The starting design is a nanobody modelled against a DUF6883 domain-containing protein from Cyanobacteriota. Its CDR2 lies on a hydrophobic patch formed largely by the target's strands, while CDR1 and CDR3 reach toward polar, histidine-rich loops. Every structure and outcome here is computed, and none rests on a measurement.

Target sequence: MLPHADHAIVDEAKICDYLLSDTHPVGRFKARVFRSLGYTVESWTRLRDDLLHHGQTGTVQRIEMSAYGMKVVISATLKGPNGSARPFRTVWLIPDHSNQPRLVTAFPE

Starting nanobody: QLQLVESGGGLVQAGGSMRLSCAASRNVILSSPGWHRQAPGKQRELVAKILGQYIFYADSVKGRFTISRDNTKNTVYLQMNSLKVEDTAVYYCAAGTSSTPRWYWGQGTQVTVSS

Modelled complex:
């Protein structure tokens, strides 16, 4: 499980302006996958809660030191609102000055 | 107000050993405790960190330094072996607590390694 998972946050902008964005240069490809699982911008908090749960219950694949803190890669199945499920990875940053993991990205594996 | 107090620094000859301690001023369990260091003219760098059940070291100290903790004493340690002149720096401990988002730094302790 993600270290300090009970303090983790997923920013609204990360979800709405990146992971579910149809116009973000990189995120739009991820948005198609999330929409295929039934996620919508209108109910973005469902994706937030499911990504937090992914961090709380998933398996740590690796932890790396970086210039901004510790990066943690988590693997688990993500089951969307429409019942479809896929293996996903989430990437979290735990800043050197904080006990609060912040979501960096998520993608299918 | 929580304070972190480092001790154990000083002068040591290259090849020697030294143990640093970092004690919390209150009876709290430290969260994500770690050690950083800053050599003259250089940026502060992470040396070692405890993150949940995981422990990490900078490449420059792997195999020579060991971070540990004693929660009954609210203390974090850095055992430094096979010291090199390049390890000369001010060493800072840093940690949070599980009860607040605040992050705390100690005042630093000088470690000087002479040849």
């Amino acid at each position: 499980m993600l270290p300090h998972a009970d303090h983790a946050i997923v920013d609204e902008a990360k979800i709405c302006d990146y992971l579910l964005s149809d116009t973000h240069p990189v995120g739009r490809f991820k948005a198609r996958v999330f929409r295929s699982l039934g996620y919508t911008v209108e109910s973005w908090t469902r994706l937030r809660d499911d990504l937090l749960h992914h961090g709380q219950t998933g398996t740590v694949q690796r932890i790396e030191m970086s210039a901004y803190g510790m990066k943690v890669v988590i693997s688990a199945t993500l089951k969307g609102p429409n019942g479809s499920a896929r293996p996903f990875r989430t990437v979290w940053l735990i800043p050197d000055h904080s006990n609060q993991p912040r979501l960096v990205t998520a993608f299918p594996e | 107000q929580l304070q972190l107090v480092e001790s154990g620094g000083g002068l040591v000859q290259a090849g020697g050993s030294m143990r640093l301690s970092c004690a919390a001023s209150r009876n709290v369990i430290l969260s994500s405790p770690g050690w950083h260091r800053q050599a003259p003219g250089k940026q502060r760098e992470l040396v070692a960190k405890i993150l949940g059940q995981y422990i990490f070291y900078a490449d420059s100290v792997k195999g020579r330094f060991t971070i540990s903790r004693d929660n009954t004493k609210n203390t974090v340690y850095l055992q430094m072996n096979s010291l090199k002149v390049e390890d000369t720096a001010v060493y800072y401990c840093a940690a949070g607590t599980s009860s607040t988002p605040r992050w705390y730094w100690g005042q630093g302790t000088q470690v000087t390694v002479s040849s």

Numbering is sequential along each chain and follows no antibody scheme. On the hydrophobic side, binder Leu51, Tyr54 and Phe56, helped by framework Leu46, cover target Pro3, Val60, Ile63, Met65, Met70 and Ile94. On the polar side, binder Ser31 and the backbone of Thr97 hydrogen-bond to target Asn99, binder Ser32 bonds to target His4, and binder Trp103 lies along the target loop from Asp96 to Ser98. Each round mutates the template, meaning the best design so far.

## Round 1: Ser98 to Ala

Binder Ser98, in CDR3, only grazes target His7, and the mutation to Ala removes its hydroxyl. Computed binding is essentially unchanged, so the template stays. Alanine makes the same glancing contact, which suggests that the hydroxyl contributes little.

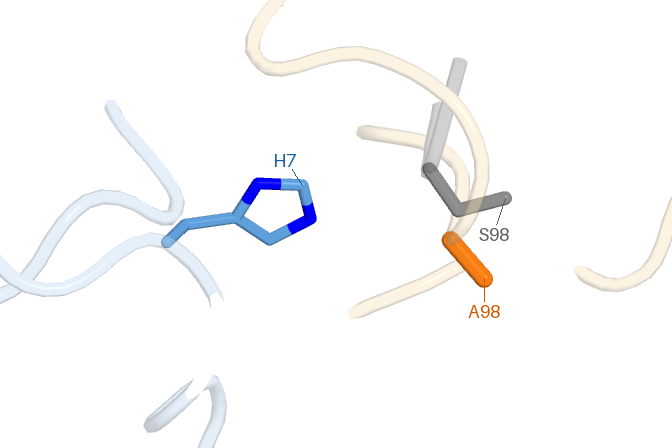
Binder Ser98 to Ala beside target His7, with the old side chain in gray, the new one in orange and the target residue in blue. Only one of the repeated predictions is pictured each time, with dashes for its possible hydrogen bonds; only those that persist from model to model count as bonds in the text.

## Round 2: Ser98 to Glu

The same serine at the edge of target His7 now becomes the longer, negatively charged Glu. The predicted effect is neutral, and serine is retained. The glutamate finds no lasting partner on the target and probably keeps its charge in solvent.

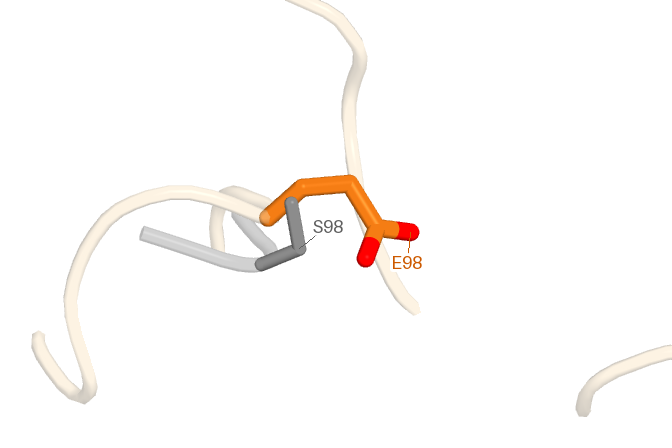
Binder Ser98 to Glu, with no target residue near enough to draw.

## Round 3: Ser31 to Pro

In CDR1, Ser31 to Pro replaces a residue that hydrogen-bonds to target Asn99. The calculation has no real preference, and the template stands. Proline rests against target His4 instead, and the backbone of binder Ser98 picks up a hydrogen bond to target His7. The new contacts may roughly repay the lost one.

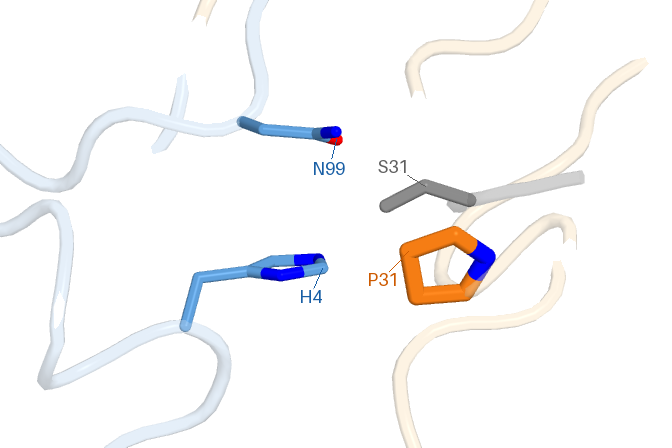
Binder Ser31 to Pro, with target His4 and Asn99.

## Round 4: Ser32 to Thr

Next door, binder Ser32 hydrogen-bonds to target His4, and the mutation to Thr keeps the hydroxyl while adding a methyl group. Computed binding goes down. The variant cannot be placed reliably on the target, so there are no new contacts to interpret. A branched side chain might crowd this spot, but that is a guess.

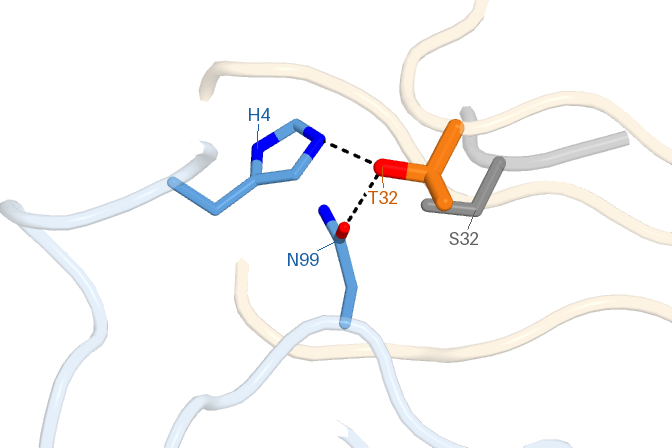
Binder Ser32 to Thr, with target His4 and Asn99.

## Round 5: Mutations across CDR1 and CDR2

Ser31 to Pro is combined with Leu51 to Phe, Phe56 to Leu and Tyr57 to Leu in CDR2. In the template, Ser31 bonds to target Asn99, Leu51 sits on target Pro3, Met70 and Ile94, Phe56 covers target Ile63, Met65 and Met70, and Tyr57 brushes target Met65. The combination is disfavored by the calculation and is dropped. Its pose is uncertain. Proline alone is neutral, which casts suspicion on the reshaped CDR2, though no single mutation can be blamed.

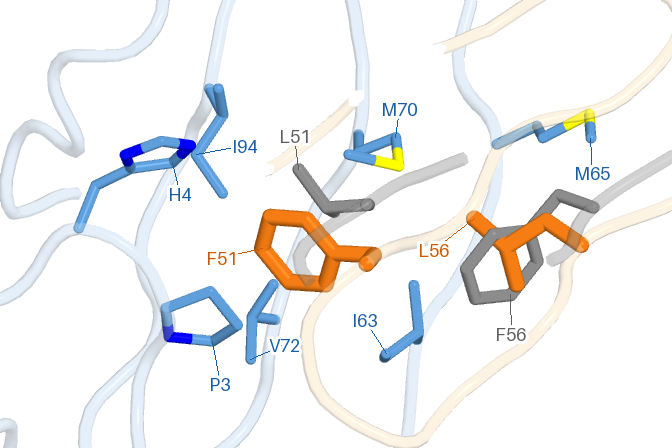
Binder Leu51 to Phe and Phe56 to Leu, with target residues including Pro3, Ile63, Met65, Met70 and Ile94.

## Round 6: Leu30 to Ile

Binder Leu30, a CDR1 residue with no persistent target contact, becomes its isomer Ile. Computed binding holds level, and leucine stays. Isoleucine does not engage the target either, as one might expect of a conservative swap outside the contact surface.

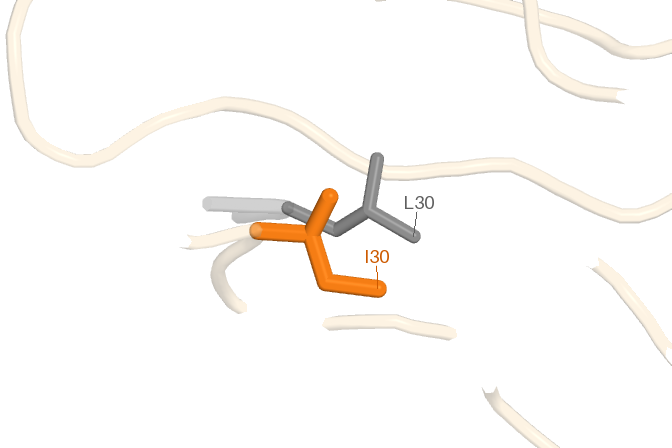
Binder Leu30 to Ile, with no target residue within drawing range.

## Round 7: Gly52 to Glu

Binder Gly52, in CDR2, makes no regular contact with the target, and the mutation to Glu gives it a long acidic side chain. The predicted effect is positive, and this design becomes the template. Glu52 lies against target Pro3 and hydrogen-bonds to the backbone of target His4. It probably uses both parts of its side chain, the methylenes against the proline ring and the carboxylate as a hydrogen-bond acceptor.

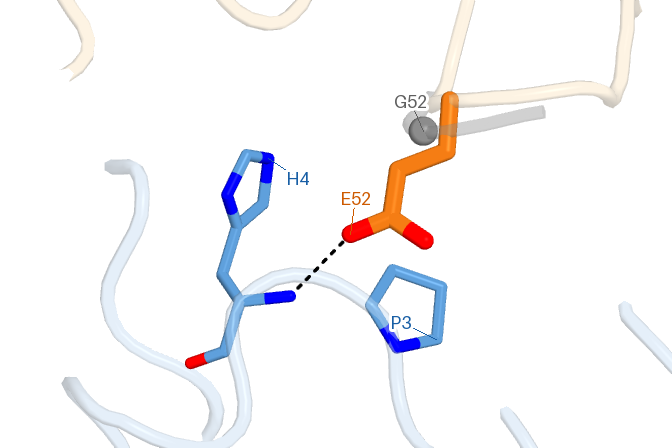
Binder Gly52 to Glu, with target Pro3 and His4.

## Round 8: Phe56 to Leu

Phe56 to Leu is now made alone, replacing the CDR2 ring that covers target Ile63, Met65 and Met70. Computed binding goes up, and Leu56 joins Glu52 in the template. Leucine keeps the contacts with target Ile63 and Met70, and binder Lys49 gains a hydrogen bond to the backbone of target Asp96. A smaller aliphatic side chain may let CDR2 settle more comfortably while still covering the patch.

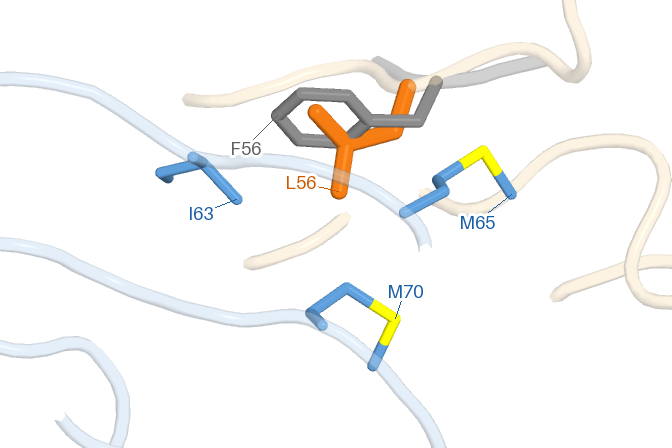
Binder Phe56 to Leu, with target Ile63, Met65 and Met70.

## Round 9: Ser31 to Arg

Binder Ser31, still bonded to target Asn99, becomes the long, positively charged Arg. This variant is expected to be a weaker binder and is set aside. The arginine looks well engaged: it leans on target His4, hydrogen-bonds to His4 and His7, and forms a salt bridge with target Asp6. However, the serine's bond to Asn99 goes, as does the bond from binder Lys49 to the target Asp96 backbone. In this template, those losses and the cost of ordering a flexible side chain may outweigh the gains.

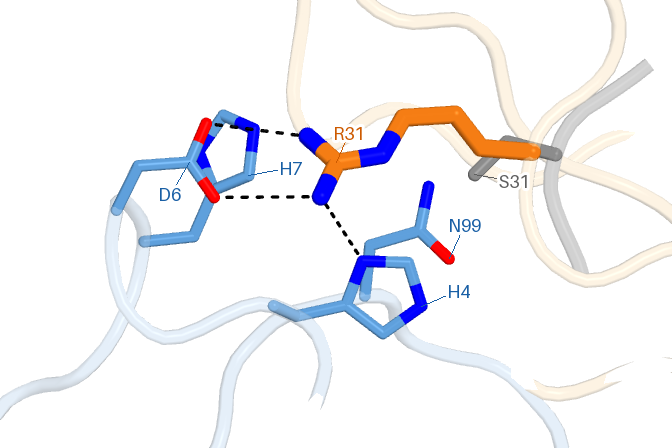
Binder Ser31 to Arg, with target His4, Asp6, His7 and Asn99.

## Round 10: Glu52 to Asp

Glu52 to Asp takes a methylene out of the binder side chain that touches target Pro3 and bonds to the His4 backbone. The predicted effect is negative, so glutamate remains. Aspartate still meets Pro3 but loses the hydrogen bond. Since the charge is the same, reach seems to be what matters.

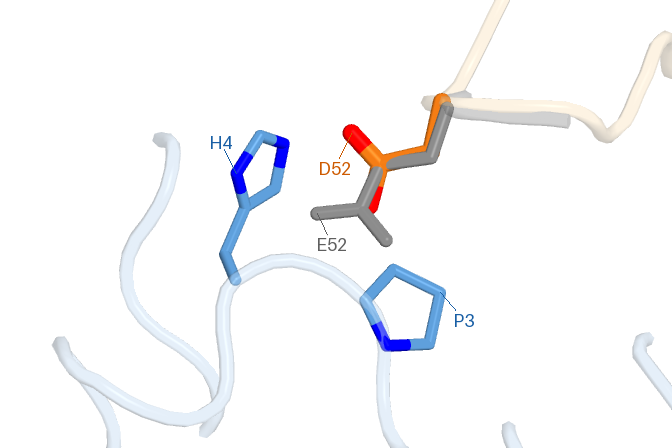
Binder Glu52 to Asp, with target Pro3 and His4.

## Round 11: Leu51 to Lys

Binder Leu51, which in this template nestles against target Pro3 and Ile94, is mutated to Lys. Computed binding goes down sharply, and leucine is kept. No trustworthy pose emerges. The likely difficulty is that a charged amine would have to shed its water to occupy a nonpolar site.

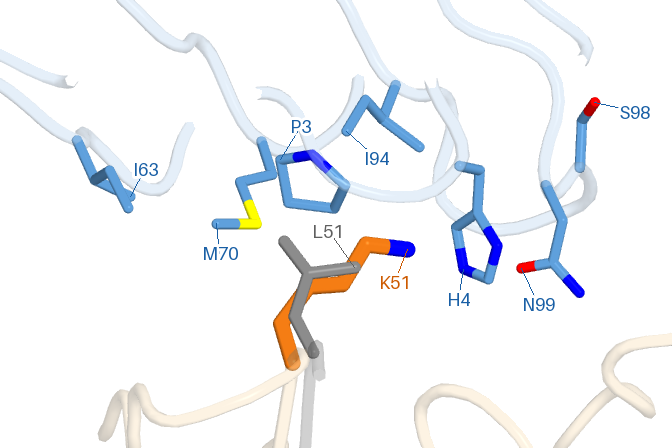
Binder Leu51 to Lys, with target residues including Pro3, Ile63, Met70 and Ile94.

## Round 12: Trp103 to Leu

In CDR3, Trp103 to Leu replaces a broad ring that spans target Asp96, His97, Ser98 and Asn99. The mutation is strongly favored by the calculation and enters the template. Leucine touches only His97 and Ser98 of that loop, and the surrounding contacts rearrange. Binder Lys49 moves its hydrogen bond from the target Asp96 backbone to target Asn99, and binder Ser31 now bonds to Asn99 through its backbone. Binder Ser32 gives up a bond to Asn99 and settles against target His4. The indole may have been too bulky to let its neighbors sit at their best.

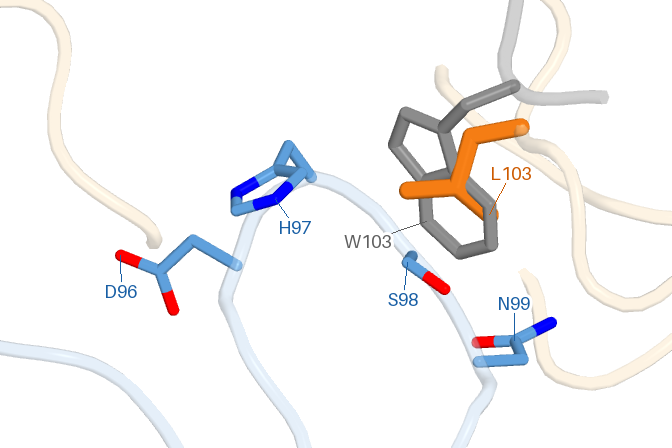
Binder Trp103 to Leu, with target Asp96, His97, Ser98 and Asn99.

## Round 13: Mutations across all three CDRs

This round combines Pro33 to Ala in CDR1, Glu52 to Gly in CDR2, and Gly96 to Ala and Leu103 to Trp in CDR3. Beforehand, Pro33 has no stable target contact, Glu52 engages target Pro3 and His4, Gly96 skims target Asn99, and Leu103 rests on target His97 and Ser98. The result is expected to be a much weaker binder and is discarded. Its placement is too uncertain to read. Undoing two favored mutations is a plausible cause, although the alanines could also disturb their loops.

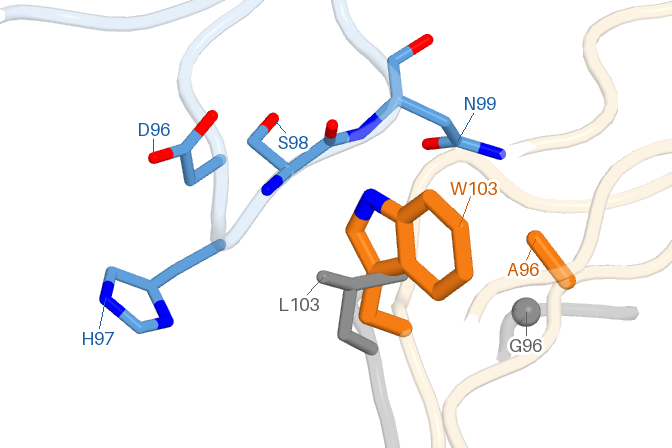
Binder Leu103 to Trp and Gly96 to Ala, with target Asp96, His97, Ser98 and Asn99.

## Round 14: Arg102 to Ala

Binder Arg102, in CDR3, has no consistent partner on the target and is cut back to Ala. The predicted effect is strongly negative, and the template is unchanged. Alanine also stays clear of the target, while binder Ser32 loses its packing against target His4. The contacts do not explain so large a drop.

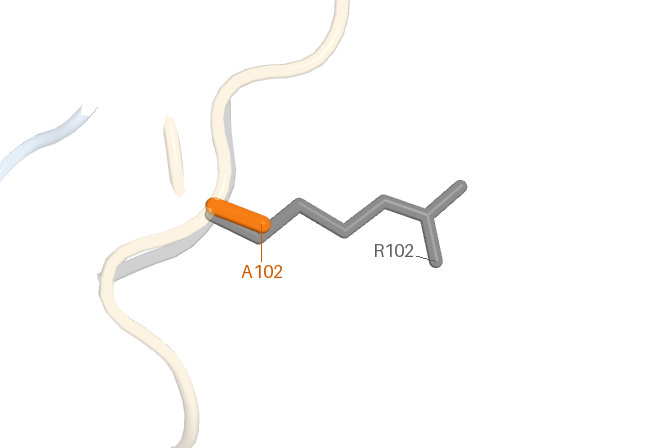
Binder Arg102 to Ala, with no target residue close enough to show.

## Round 15: Leu56 to Tyr

Binder Leu56, now in contact with target Ile63, Met65 and Met70, becomes Tyr. This mutation is heavily disfavored by the calculation and is not kept. Tyrosine holds on to the methionines but loses Ile63, and binder Leu51 takes over from Lys49 against target Met70. Taken with the earlier phenylalanine, this suggests that an aromatic ring fits here less well than leucine, and the hydroxyl may add a penalty on a greasy surface.

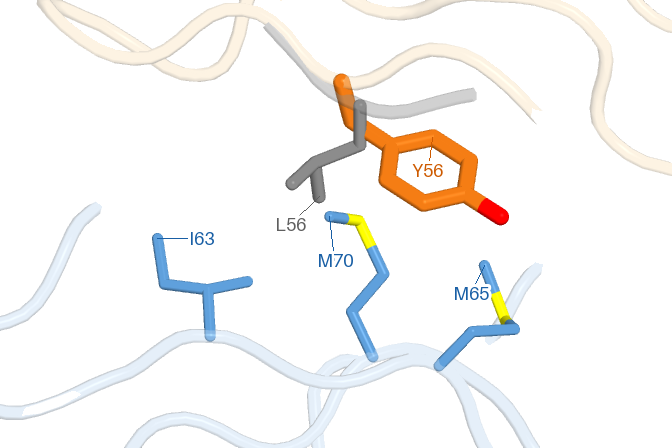
Binder Leu56 to Tyr, with target Ile63, Met65 and Met70.

## Round 16: Thr100 to Ser

Thr100 to Ser removes a methyl group from a CDR3 residue in marginal contact with target His7. Computed binding stays about where it is, and threonine is retained. Serine is just as peripheral, so the methyl appears to matter little.

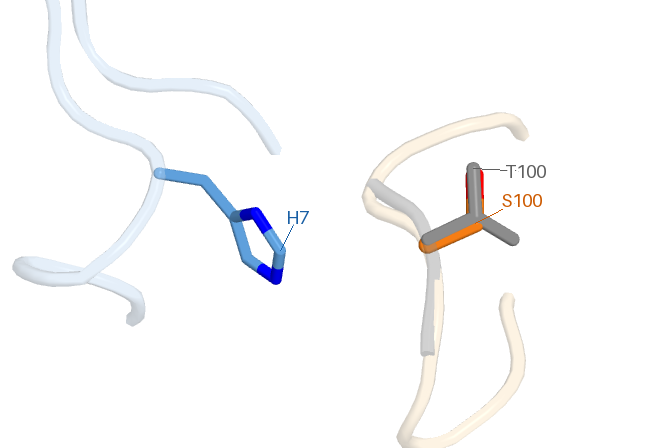
Binder Thr100 to Ser, with target His7.

## Round 17: Mutations across CDR1 and CDR3

Val28 to Thr and Ser31 to Arg in CDR1 come together with Thr97 to Val and Arg102 to Ala in CDR3. Of the old residues, only Ser31 holds the target steadily, through its backbone bond to target Asn99. The design is expected to be a stronger binder, and all four mutations pass into the template.

Arg31 lies against target His4, hydrogen-bonds to it and forms a salt bridge with target Asp6, while the other new residues make no lasting contact. Elsewhere, binder Leu46 reaches target Asp96, binder Leu51 reaches target Ile63, and the backbone of binder Ser98 bonds to target His7. Arg31 and Ala102 are each disfavored as single mutations, the former in an earlier template, so their effects seem to depend on context. The gain cannot be assigned to any one of the four.

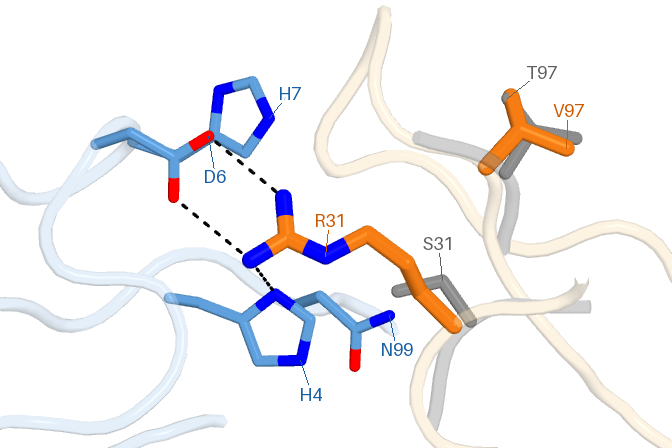
Binder Ser31 to Arg and Thr97 to Val, with target His4, Asp6, His7 and Asn99.

## Round 18: Leu51 to Phe

Binder Leu51, seated among target Pro3, Ile63 and Ile94, is enlarged to Phe. Computed binding goes down, so leucine stays. The ring keeps Pro3 and Ile94 and adds target His4 and Met70, but loses Ile63. Binder Glu52 also loses its bond to the His4 backbone, and framework Leu46 and Trp105 part from target Asp96 and His97, respectively. The extra bulk probably pushes the rest of the binder out of position.

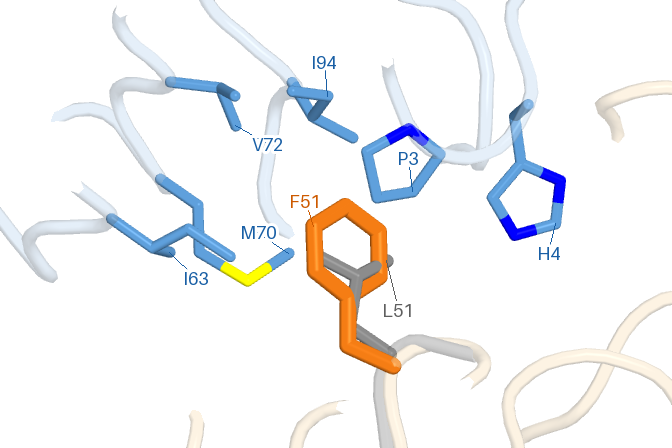
Binder Leu51 to Phe, with target Pro3, His4, Ile63, Met70, Val72 and Ile94.

## The resulting design

The best design overall comes from round 17. It carries Val28 to Thr, Ser31 to Arg, Gly52 to Glu, Phe56 to Leu, Thr97 to Val, Arg102 to Ala and Trp103 to Leu. It is expected to be a much stronger binder than the starting nanobody, and its interface is predicted with confidence.

Final nanobody: QLQLVESGGGLVQAGGSMRLSCAASRNTILRSPGWHRQAPGKQRELVAKILEQYILYADSVKGRFTISRDNTKNTVYLQMNSLKVEDTAVYYCAAGVSSTPALYWGQGTQVTVSS

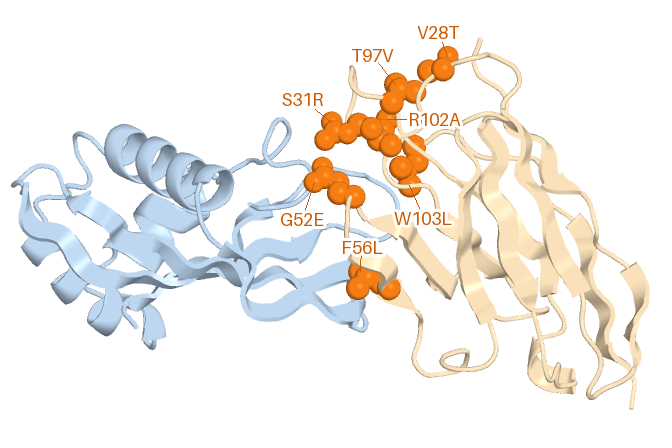
The whole final complex, with the target in pale blue, the binder in pale orange and the side chains that differ from the start as orange spheres.

## What this target wants from a binder

Over the target patch of Pro3, Val60, Ile63, Met65, Met70 and Ile94, the predictions favor leucines at binder positions 51 and 56, alongside Leu46 and Tyr54, which are never varied. They disfavor the aromatic rings tried at 51 and 56, and a lysine at 51. At position 52 they favor glutamate, which reaches the target His4 backbone where aspartate and glycine do not.

Against the target loop from Asp96 to Gln100, the calculation much prefers leucine to tryptophan at binder position 103, with binder His36, Lys49, Pro101 and Trp105 completing the contact. Beside target His4, it prefers serine to threonine at binder position 32. Binder Arg31 can pair with target Asp6, but it is favored only as part of a combination, and the same is true of removing binder Arg102. The side chains tried at binder positions 30, 98 and 100 make little difference. Overall, the predictions favor medium-sized aliphatic residues at the packing sites tested and polar groups of just the right reach, and they often penalize a larger side chain even when it touches more of the target.